Researcher: How does a small helical binder cover a greasy patch on a protein while satisfying the charges around it? The target is a DUF4398 domain-containing protein from Sphingomonadales, and the binder has 63 residues.

Target sequence: MATLISACAGSADRYPSLSLRDFERVQGQFPTADSQPEQLRPSPLPVAAVEQISDAIGEARTRHSQFLAQAEKARGVVSAARGSNPDDKRWAMALIEIAELDSHHGVTTGLLADLDALYAKASLEFQQREEVAQAQAEIAQMVASEQQTIDELAGLLGPA

Starting binder: NSKEEEIEEKLKPAFGFLMKMVRKALKKSGSKSGSDSDLEELEKKIMKAMSIIMKVVIDEFED

Co-folded model of the target and the binder:
């Protein structure tokens, strides 16, 4: 980050106050429109990366929707199996339902990991990352919600 | 045959999640892994659970 203000958290008194005054006095007049230095802005994401984000979000939303629908069914099955032993077919039915939720969750988690890698690549190549970060935040909420649901249902079922 | 493939596609996630639960339970227990009778009882429970899961899945496709 080229902003001296963010860099001055630990050494503000020795470092930024002199640089800031020099910057203002030396720059006297700031360039407008056509004179702005290109190095002040990160490059746009390539079209392929933008498409990857769109595809990941779309698939995550679809898988999360499938997760939510399956979770509604699973709550009933887990509720019916609560307090049963692994000898009971109701326990096995509940486990199977939770396993299917975990399968959808694995896809959602994998999509988040793909975007984490894309964010790291964009960082290394000095590219804009806001769109990736927004997608990461959305999918991370799905992942957290899904994990909480799985942990809750597995806790209700319990080991025998 | 495609019936066997459908059964396998249900069994793999179910056994996978069962093993996840087992690993989590072993981790929570801490240092109980040294007893032979505890390991033998755990193995029996896992095998019985797998047998019942298999029966439930197979019964779904026998309708």
């Amino acid at each position: 980050m080229a902003t001296l203000i963010s860099a001055c958290a630990g050494s503000a008194d020795r470092y930024p106050s002199l640089s800031l005054r020099d910057f203002e006095r030396v720059q006297g007049q700031f360039p407008t429109a056509d004179s702005q230095p290109e190095q002040l802005r990160p490059s746009p994401l390539p079209v392929a990366a933008v498409e990857q984000i769109s595809d990941a979000i779309g698939e995550a939303r679809t898988r999360h929707s499938q997760f939510l629908a399956q979770a509604e069914k699973a709550r009933g099955v887990v509720s019916a199996a609560r307090g049963s032993n692994p000898d009971d077919k109701r326990w096995a039915m509940a486990l199977i339902e939770i396993a299917e939720l975990d399968s959808h969750h694995g896809v959602t988690t994998g999509l988040l990991a793909d975007l984490d890698a894309l964010y790291a690549k964009a960082s290394l190549e000095f590219q804009q990352r806001e769109e990736v970060a927004q997608a990461q935040a959305e999918i991370a909420q799905m992942v957290a919600s899904e994990q909480q649901t799985i942990d809750e249902l597995a806790g209700l079922l319990g080991p025998a | 045959n495609s019936k066997e493939e459908e059964i396998e596609e249900k069994l793999k996630p179910a056994f996978g999640f069962l093993m996840k639960m087992v690993r989590k339970a072993l981790k929570k227990s801490g240092s109980k892994s040294g007893s032979d009778s505890d390991l033998e009882e755990l193995e029996k429970k896992i095998m019985k659970a797998m047998s019942i899961i298999m029966k439930v899945v197979i019964d779904e496709f026998e309708d």

Modeller: The structures and outcomes here are all computed, not measured. Initially, Phe17 on the binder's first helix lies against target Leu95, Ile98, Ala99, Asp102 and Ile150. Binder Ile53 and Val56, on the second helix, cover target Ile96. Binder Lys10, Lys20 and Lys48 form salt bridges with target Glu100, Asp102 and Asp87, respectively.

Researcher: Each step alters the incumbent, the best binder so far. Is Pro13Ile/Ser29Lys predicted to improve on the start?

Modeller: Yes, and it becomes the incumbent. In the binder's first helix, Pro13 only grazes target Ala99, whereas Ile13 rests against Ala99 and Ser103. Isoleucine offers more nonpolar surface and restores the backbone NH that proline lacks. Position 29 makes no lasting contact either way, so Ile13 is the likelier contributor, though it is not isolated.

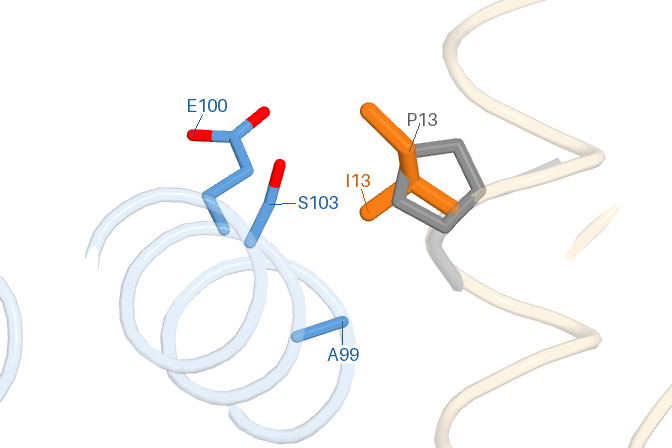
Pro13Ile beside target Ala99, Glu100 and Ser103, with the old side chain gray, the new one orange and target residues blue. Throughout, dashed lines are the polar contacts of just the one model drawn; a bond that most other predictions lack is treated as absent in the text.

Researcher: Does Lys10Leu/Lys48Ala leave predicted affinity intact?

Modeller: No, it drops sharply, and the incumbent stays. The substitutions remove the charges that pair with target Glu100 and Asp87, and the variant has no reliable bound position. Losing an anchor on each helix at once may be too much, but neither loss can be blamed individually.

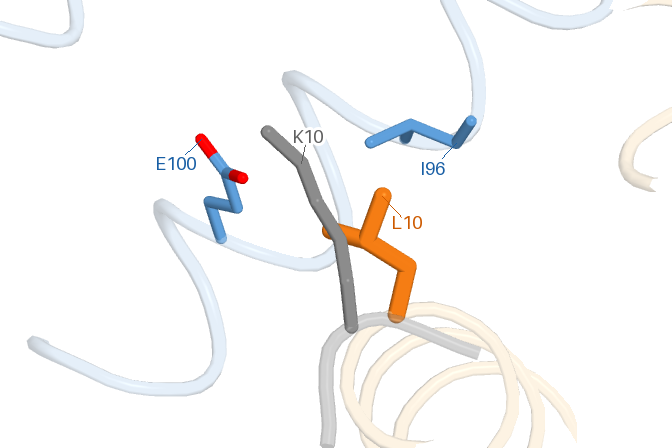
Lys10Leu with target Ile96 and Glu100.

Researcher: Would one anticipate weaker binding from Ile13Met/Ile53Trp?

Modeller: Yes, much weaker binding is predicted, so neither is kept. Binder Ile13 meets target Ala99 and Ser103, and binder Ile53 meets target Leu95 and Ile96. No dependable complex emerges with the replacements. Tryptophan may be too bulky for the middle of the interface, although the flexible methionine could also contribute.

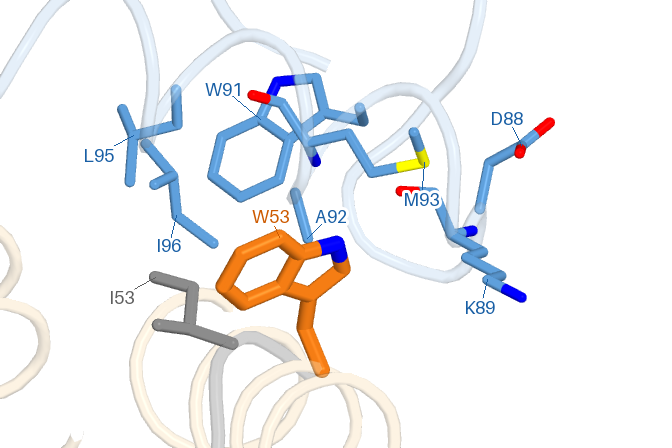
Ile53Trp laid onto the earlier design's pose, near target Trp91, Ala92, Leu95 and Ile96.

Researcher: Is Ile13Leu/Ile52Val a predicted improvement?

Modeller: No, it is roughly equal, and the incumbent stands. Leu13 keeps target Ser103 but loses Ala99. On the second helix, the smaller Val52 retains target Asp87 and adds Lys89. Binder Leu18 gains target Trp91, while binder Lys48 loses its salt bridge. These gains and losses may cancel.

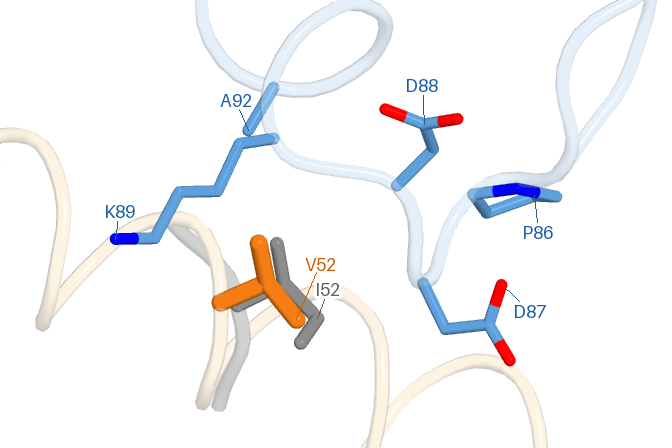
Ile52Val beside target Asp87, Lys89 and Ala92.

Researcher: Is predicted affinity preserved with Ile13Trp/Ala14Trp?

Modeller: No, it falls steeply, and both are discarded. Binder Ala14 lightly brushes target Leu95, Ile96 and Ala99, next to the surface Ile13 covers. With two indole rings there, the binder cannot be placed with confidence. Alanine's light contact probably does not signal room for anything so large.

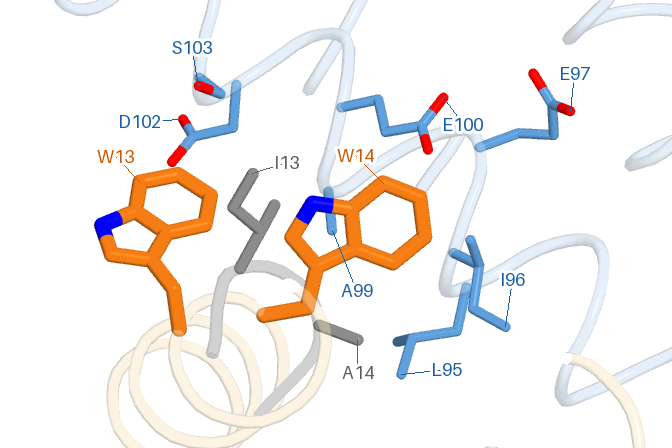
Ile13Trp/Ala14Trp laid onto the earlier design's pose, near target Leu95, Ile96, Ala99 and Ser103.

Researcher: Should Lys48Leu/Val56Ile be expected to bind less well?

Modeller: Yes, far less well in the prediction, so the incumbent remains. Leucine cannot replace the salt bridge from binder Lys48 to target Asp87, and isoleucine adds a carbon where binder Val56 already meets target Lys89 and Ile96. The bound arrangement becomes uncertain. Lost charge, crowding or both could be responsible.

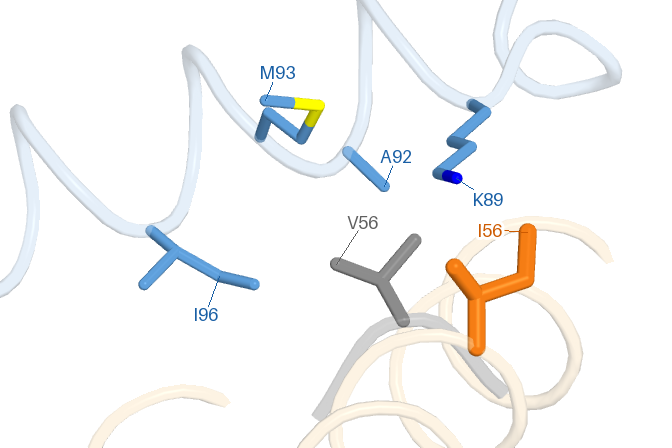
Val56Ile laid onto the earlier design's pose, near target Lys89, Ala92, Met93 and Ile96.

Researcher: Does Glu9Arg/Asp59Glu improve on the incumbent?

Modeller: Yes, it is predicted to, and both carry forward. Neither original residue holds a steady target contact. Arg9 now pairs with target Glu100, taking over from binder Lys10, and Glu59, one methylene longer than aspartate, reaches target Lys89. Binder Ile13 also gains contact with Glu100. Complementary charge with sufficient reach plausibly helps on both helices.

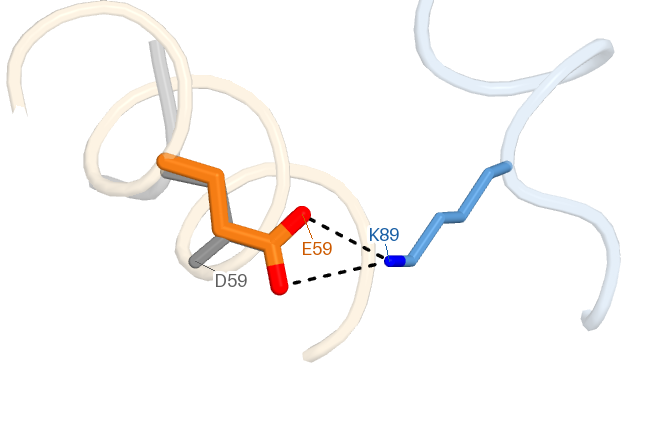
Asp59Glu with target Lys89.

Researcher: Does Lys45Arg/Glu60Met leave affinity intact?

Modeller: Predicted affinity actually increases, making this the incumbent. Binder Lys45 skims target Ala160, and Arg45 has no persistent contact here. Met60, unlike the glutamate it replaces, settles against target Ile96, plausibly extending the nonpolar cover. Binder Lys10 also regains its bridge to target Glu100, although binder Glu6 now sits near that same negative charge.

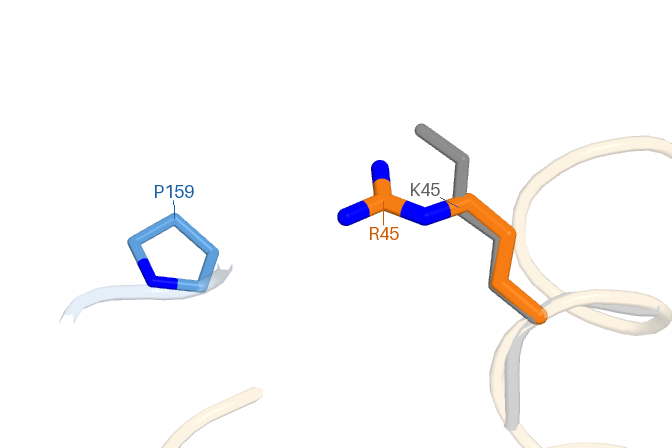
Lys45Arg near target Pro159, with the old binder laid onto the new pose.

Researcher: Would one anticipate weaker binding from Ile13Arg/Phe17Tyr?

Modeller: Yes, weaker binding is anticipated, and neither is adopted. Arg13 bridges to target Glu100 and hydrogen-bonds to Ser103, but gives up Ala99, while binder Arg9 loses its own bridge. Tyr17 keeps most of phenylalanine's contacts but loses target Ala154. The new bridge may merely replace an old one, and a hydroxyl may be costly in that largely nonpolar patch.

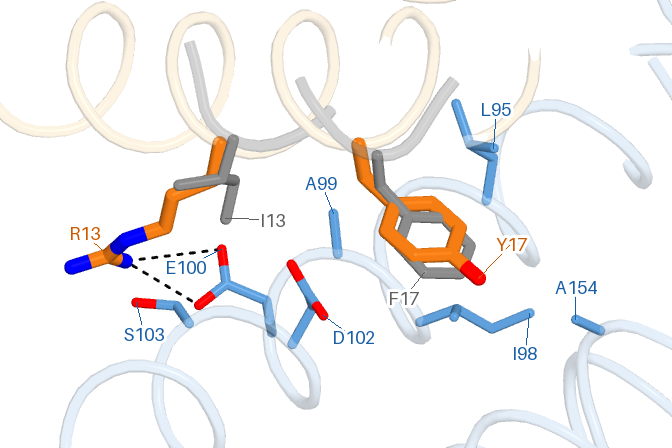
Ile13Arg/Phe17Tyr among target Leu95, Ile98, Ala99, Glu100, Asp102, Ser103 and Ala154.

Researcher: Is Arg9Ala/Glu59His predicted to be an advance?

Modeller: No, it is a large step backward, and the incumbent holds. The bridges from binder Arg9 to target Glu100 and binder Glu59 to target Lys89 both vanish, with nothing in their place. Alanine is short and uncharged, and histidine offers lysine no negative partner. This suggests the bridges matter, at least jointly.

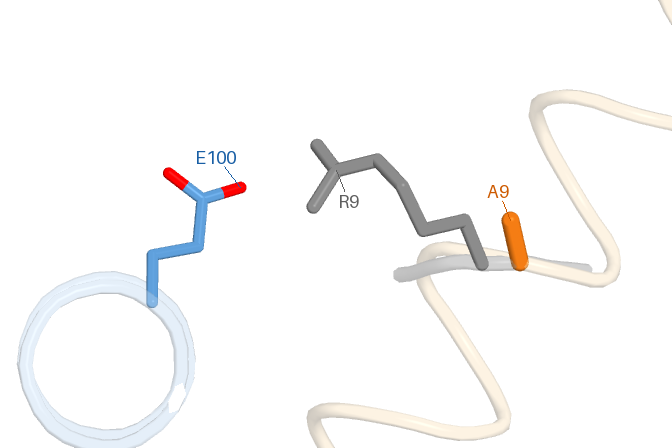
Arg9Ala with target Glu100.

Researcher: Does predicted affinity hold with Arg9Glu/Arg45Pro?

Modeller: No, it drops, so both arginines stay. Glu9 loses the bridge to target Glu100, whose charge it now shares. Position 45 has no stable target contact before or after, but proline could disturb the binder's second helix, so the cost cannot be assigned to position 9 alone.

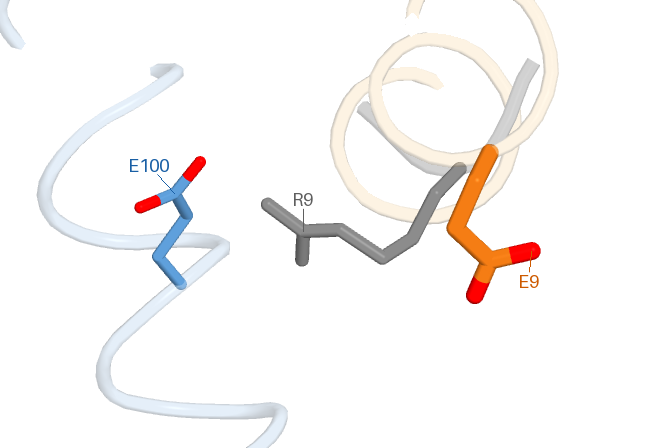
Arg9Glu with target Glu100.

Researcher: Is Ile13Leu/Glu59Asp expected to bind less well?

Modeller: Yes, weaker binding is expected, and it is set aside. Leu13 keeps target Ser103 but loses Ala99 and Glu100, and Asp59 no longer reaches target Lys89. Since Leu13 appeared earlier in a roughly neutral pair, suspicion falls on the shortened acid, though the surrounding sequence has since changed.

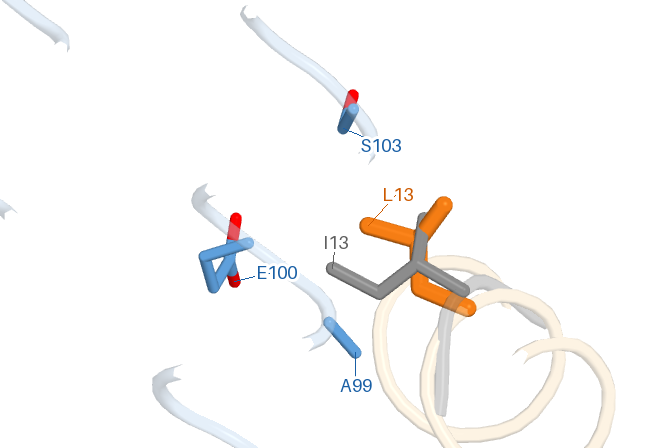
Ile13Leu beside target Ala99, Glu100 and Ser103.

Researcher: Does Lys10Asp/Val57Leu come out ahead?

Modeller: No, it is predicted to be far worse, with no trustworthy binding geometry, and is dropped. Aspartate puts a negative charge where binder Lys10 pairs with target Glu100. Leucine enlarges binder Val57, which already touches target Ile96. Repulsion and crowding are both plausible.

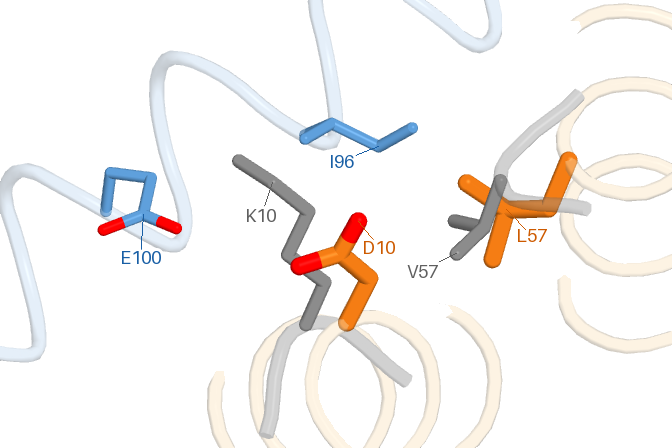
Lys10Asp/Val57Leu with target Ile96 and Glu100.

Researcher: Does Arg9Lys/Leu18Arg leave affinity intact?

Modeller: No, predicted affinity drops, and the incumbent is unchanged. Lys9 keeps the positive charge but not the bridge to target Glu100, perhaps for want of arginine's reach and broad guanidinium group. Arg18 lies against target Trp91 and Leu95 more fully than binder Leu18 does, but brings a charge onto nonpolar surface, which may offset the extra contact.

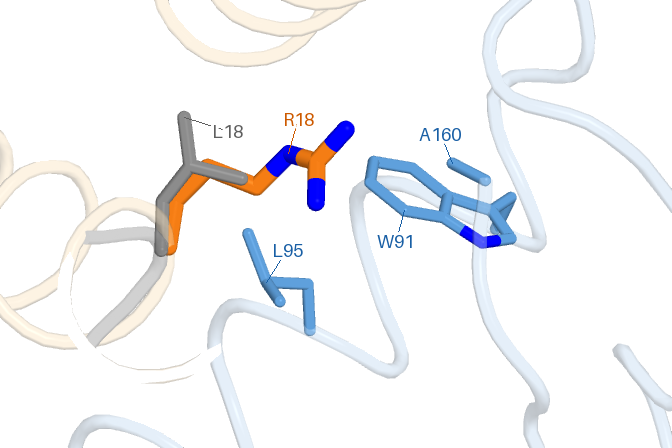
Leu18Arg near target Trp91, Leu95 and Ala160.

Researcher: Would one anticipate weaker binding from Ala14Phe/Val56Ile?

Modeller: Yes, much weaker binding is predicted, and neither is retained. Binder Ala14 faces target Leu95, Ile96 and Ala99, and binder Val56 sits against target Lys89, Ala92 and Ile96. Enlarging both leaves no convincing complex. This echoes the earlier enlargements at these positions and suggests tight spaces, although neither is changed alone.

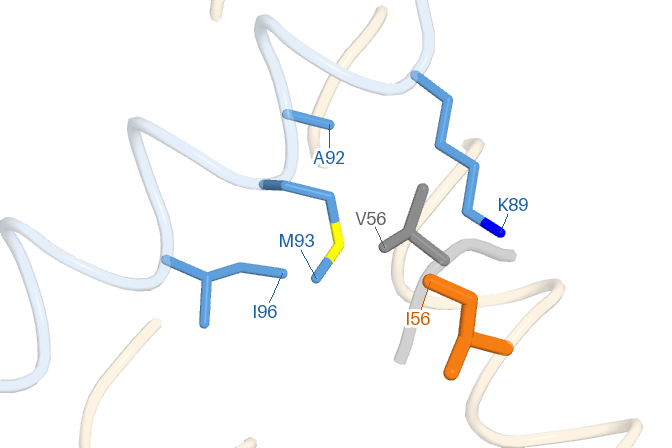
Val56Ile near target Lys89, Ala92, Met93 and Ile96.

Researcher: Is Ala25Gln/Lys55Glu a predicted improvement?

Modeller: Yes, and it becomes the incumbent. Binder Lys55 lies against target Lys89, positive beside positive, whereas Glu55 keeps that contact and forms a salt bridge. Gln25 reaches the target's loop at Pro159, where alanine has no steady contact. Turning repulsion into attraction is an appealing explanation, but the glutamine may share the credit.

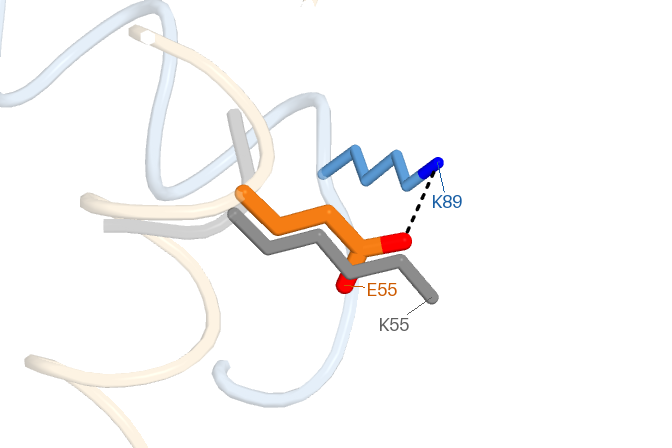
Lys55Glu with target Lys89.

Researcher: Does Lys10Leu/Ile52Val leave predicted affinity intact?

Modeller: Yes, it is about the same, so the incumbent stays. Leu10 trades the salt bridge for simple contact with target Glu100, and Val52 touches target Asp87 and Lys89 just as isoleucine does. The earlier Lys10Leu variant also lacked Lys48 and had no Arg9. Arg9 may now satisfy Glu100, or losing Lys48 may have been the greater problem.

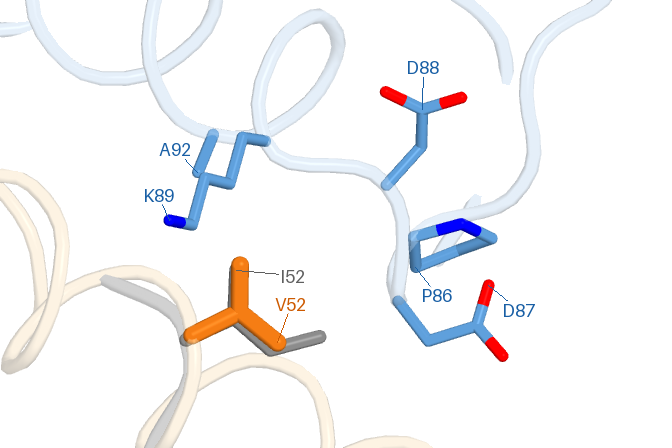
Ile52Val beside target Asp87, Lys89 and Ala92.

Researcher: Which design is best overall, and what does this target want?

Modeller: The best carries Glu9Arg/Pro13Ile/Ala25Gln/Ser29Lys/Lys45Arg/Lys55Glu/Asp59Glu/Glu60Met. It is predicted to bind far better than the start, with a confidently modelled interface.

Final binder: NSKEEEIERKLKIAFGFLMKMVRKQLKKKGSKSGSDSDLEELEKRIMKAMSIIMEVVIEMFED

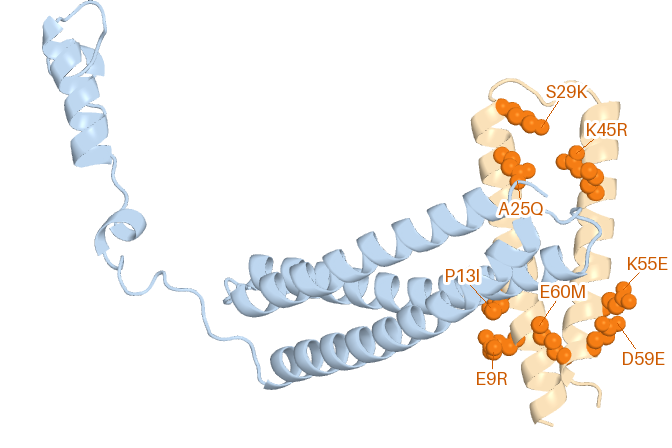
The whole final complex, with the target pale blue, the binder pale orange and side chains that differ from the start as orange spheres.

Modeller: The predictions favor a closely fitted nonpolar core, though the paired substitutions leave individual contributions uncertain. Binder Ile13 and Phe17 cover the target around Ala99, and binder Leu18 meets target Trp91. Binder Ile53, Val56, Val57 and Met60 gather around target Ile96. Binder position 52 accepts isoleucine or valine.

Around that core, they favor long, complementary charged side chains: binder Arg9 for target Glu100, supported by a seemingly replaceable Lys10; binder Lys20 and Lys24 for target Asp102 and Asp151; and binder Glu55 and Glu59 for target Lys89. Binder Gln25 touches target Pro159, and binder Arg45 hydrogen-bonds to the backbone of target Ala160 in this final model. Binder Lys48 no longer shows a steady bridge, but both variants replacing it fare badly, so keeping it is prudent.

The predictions argue against aromatic bulk at binder positions 13, 14 and 53, enlarging the valines at 56 and 57, adding polar groups to the core, placing acids opposite target Glu100, and shortening the side chains that reach target Glu100 and Lys89 from binder positions 9 and 59.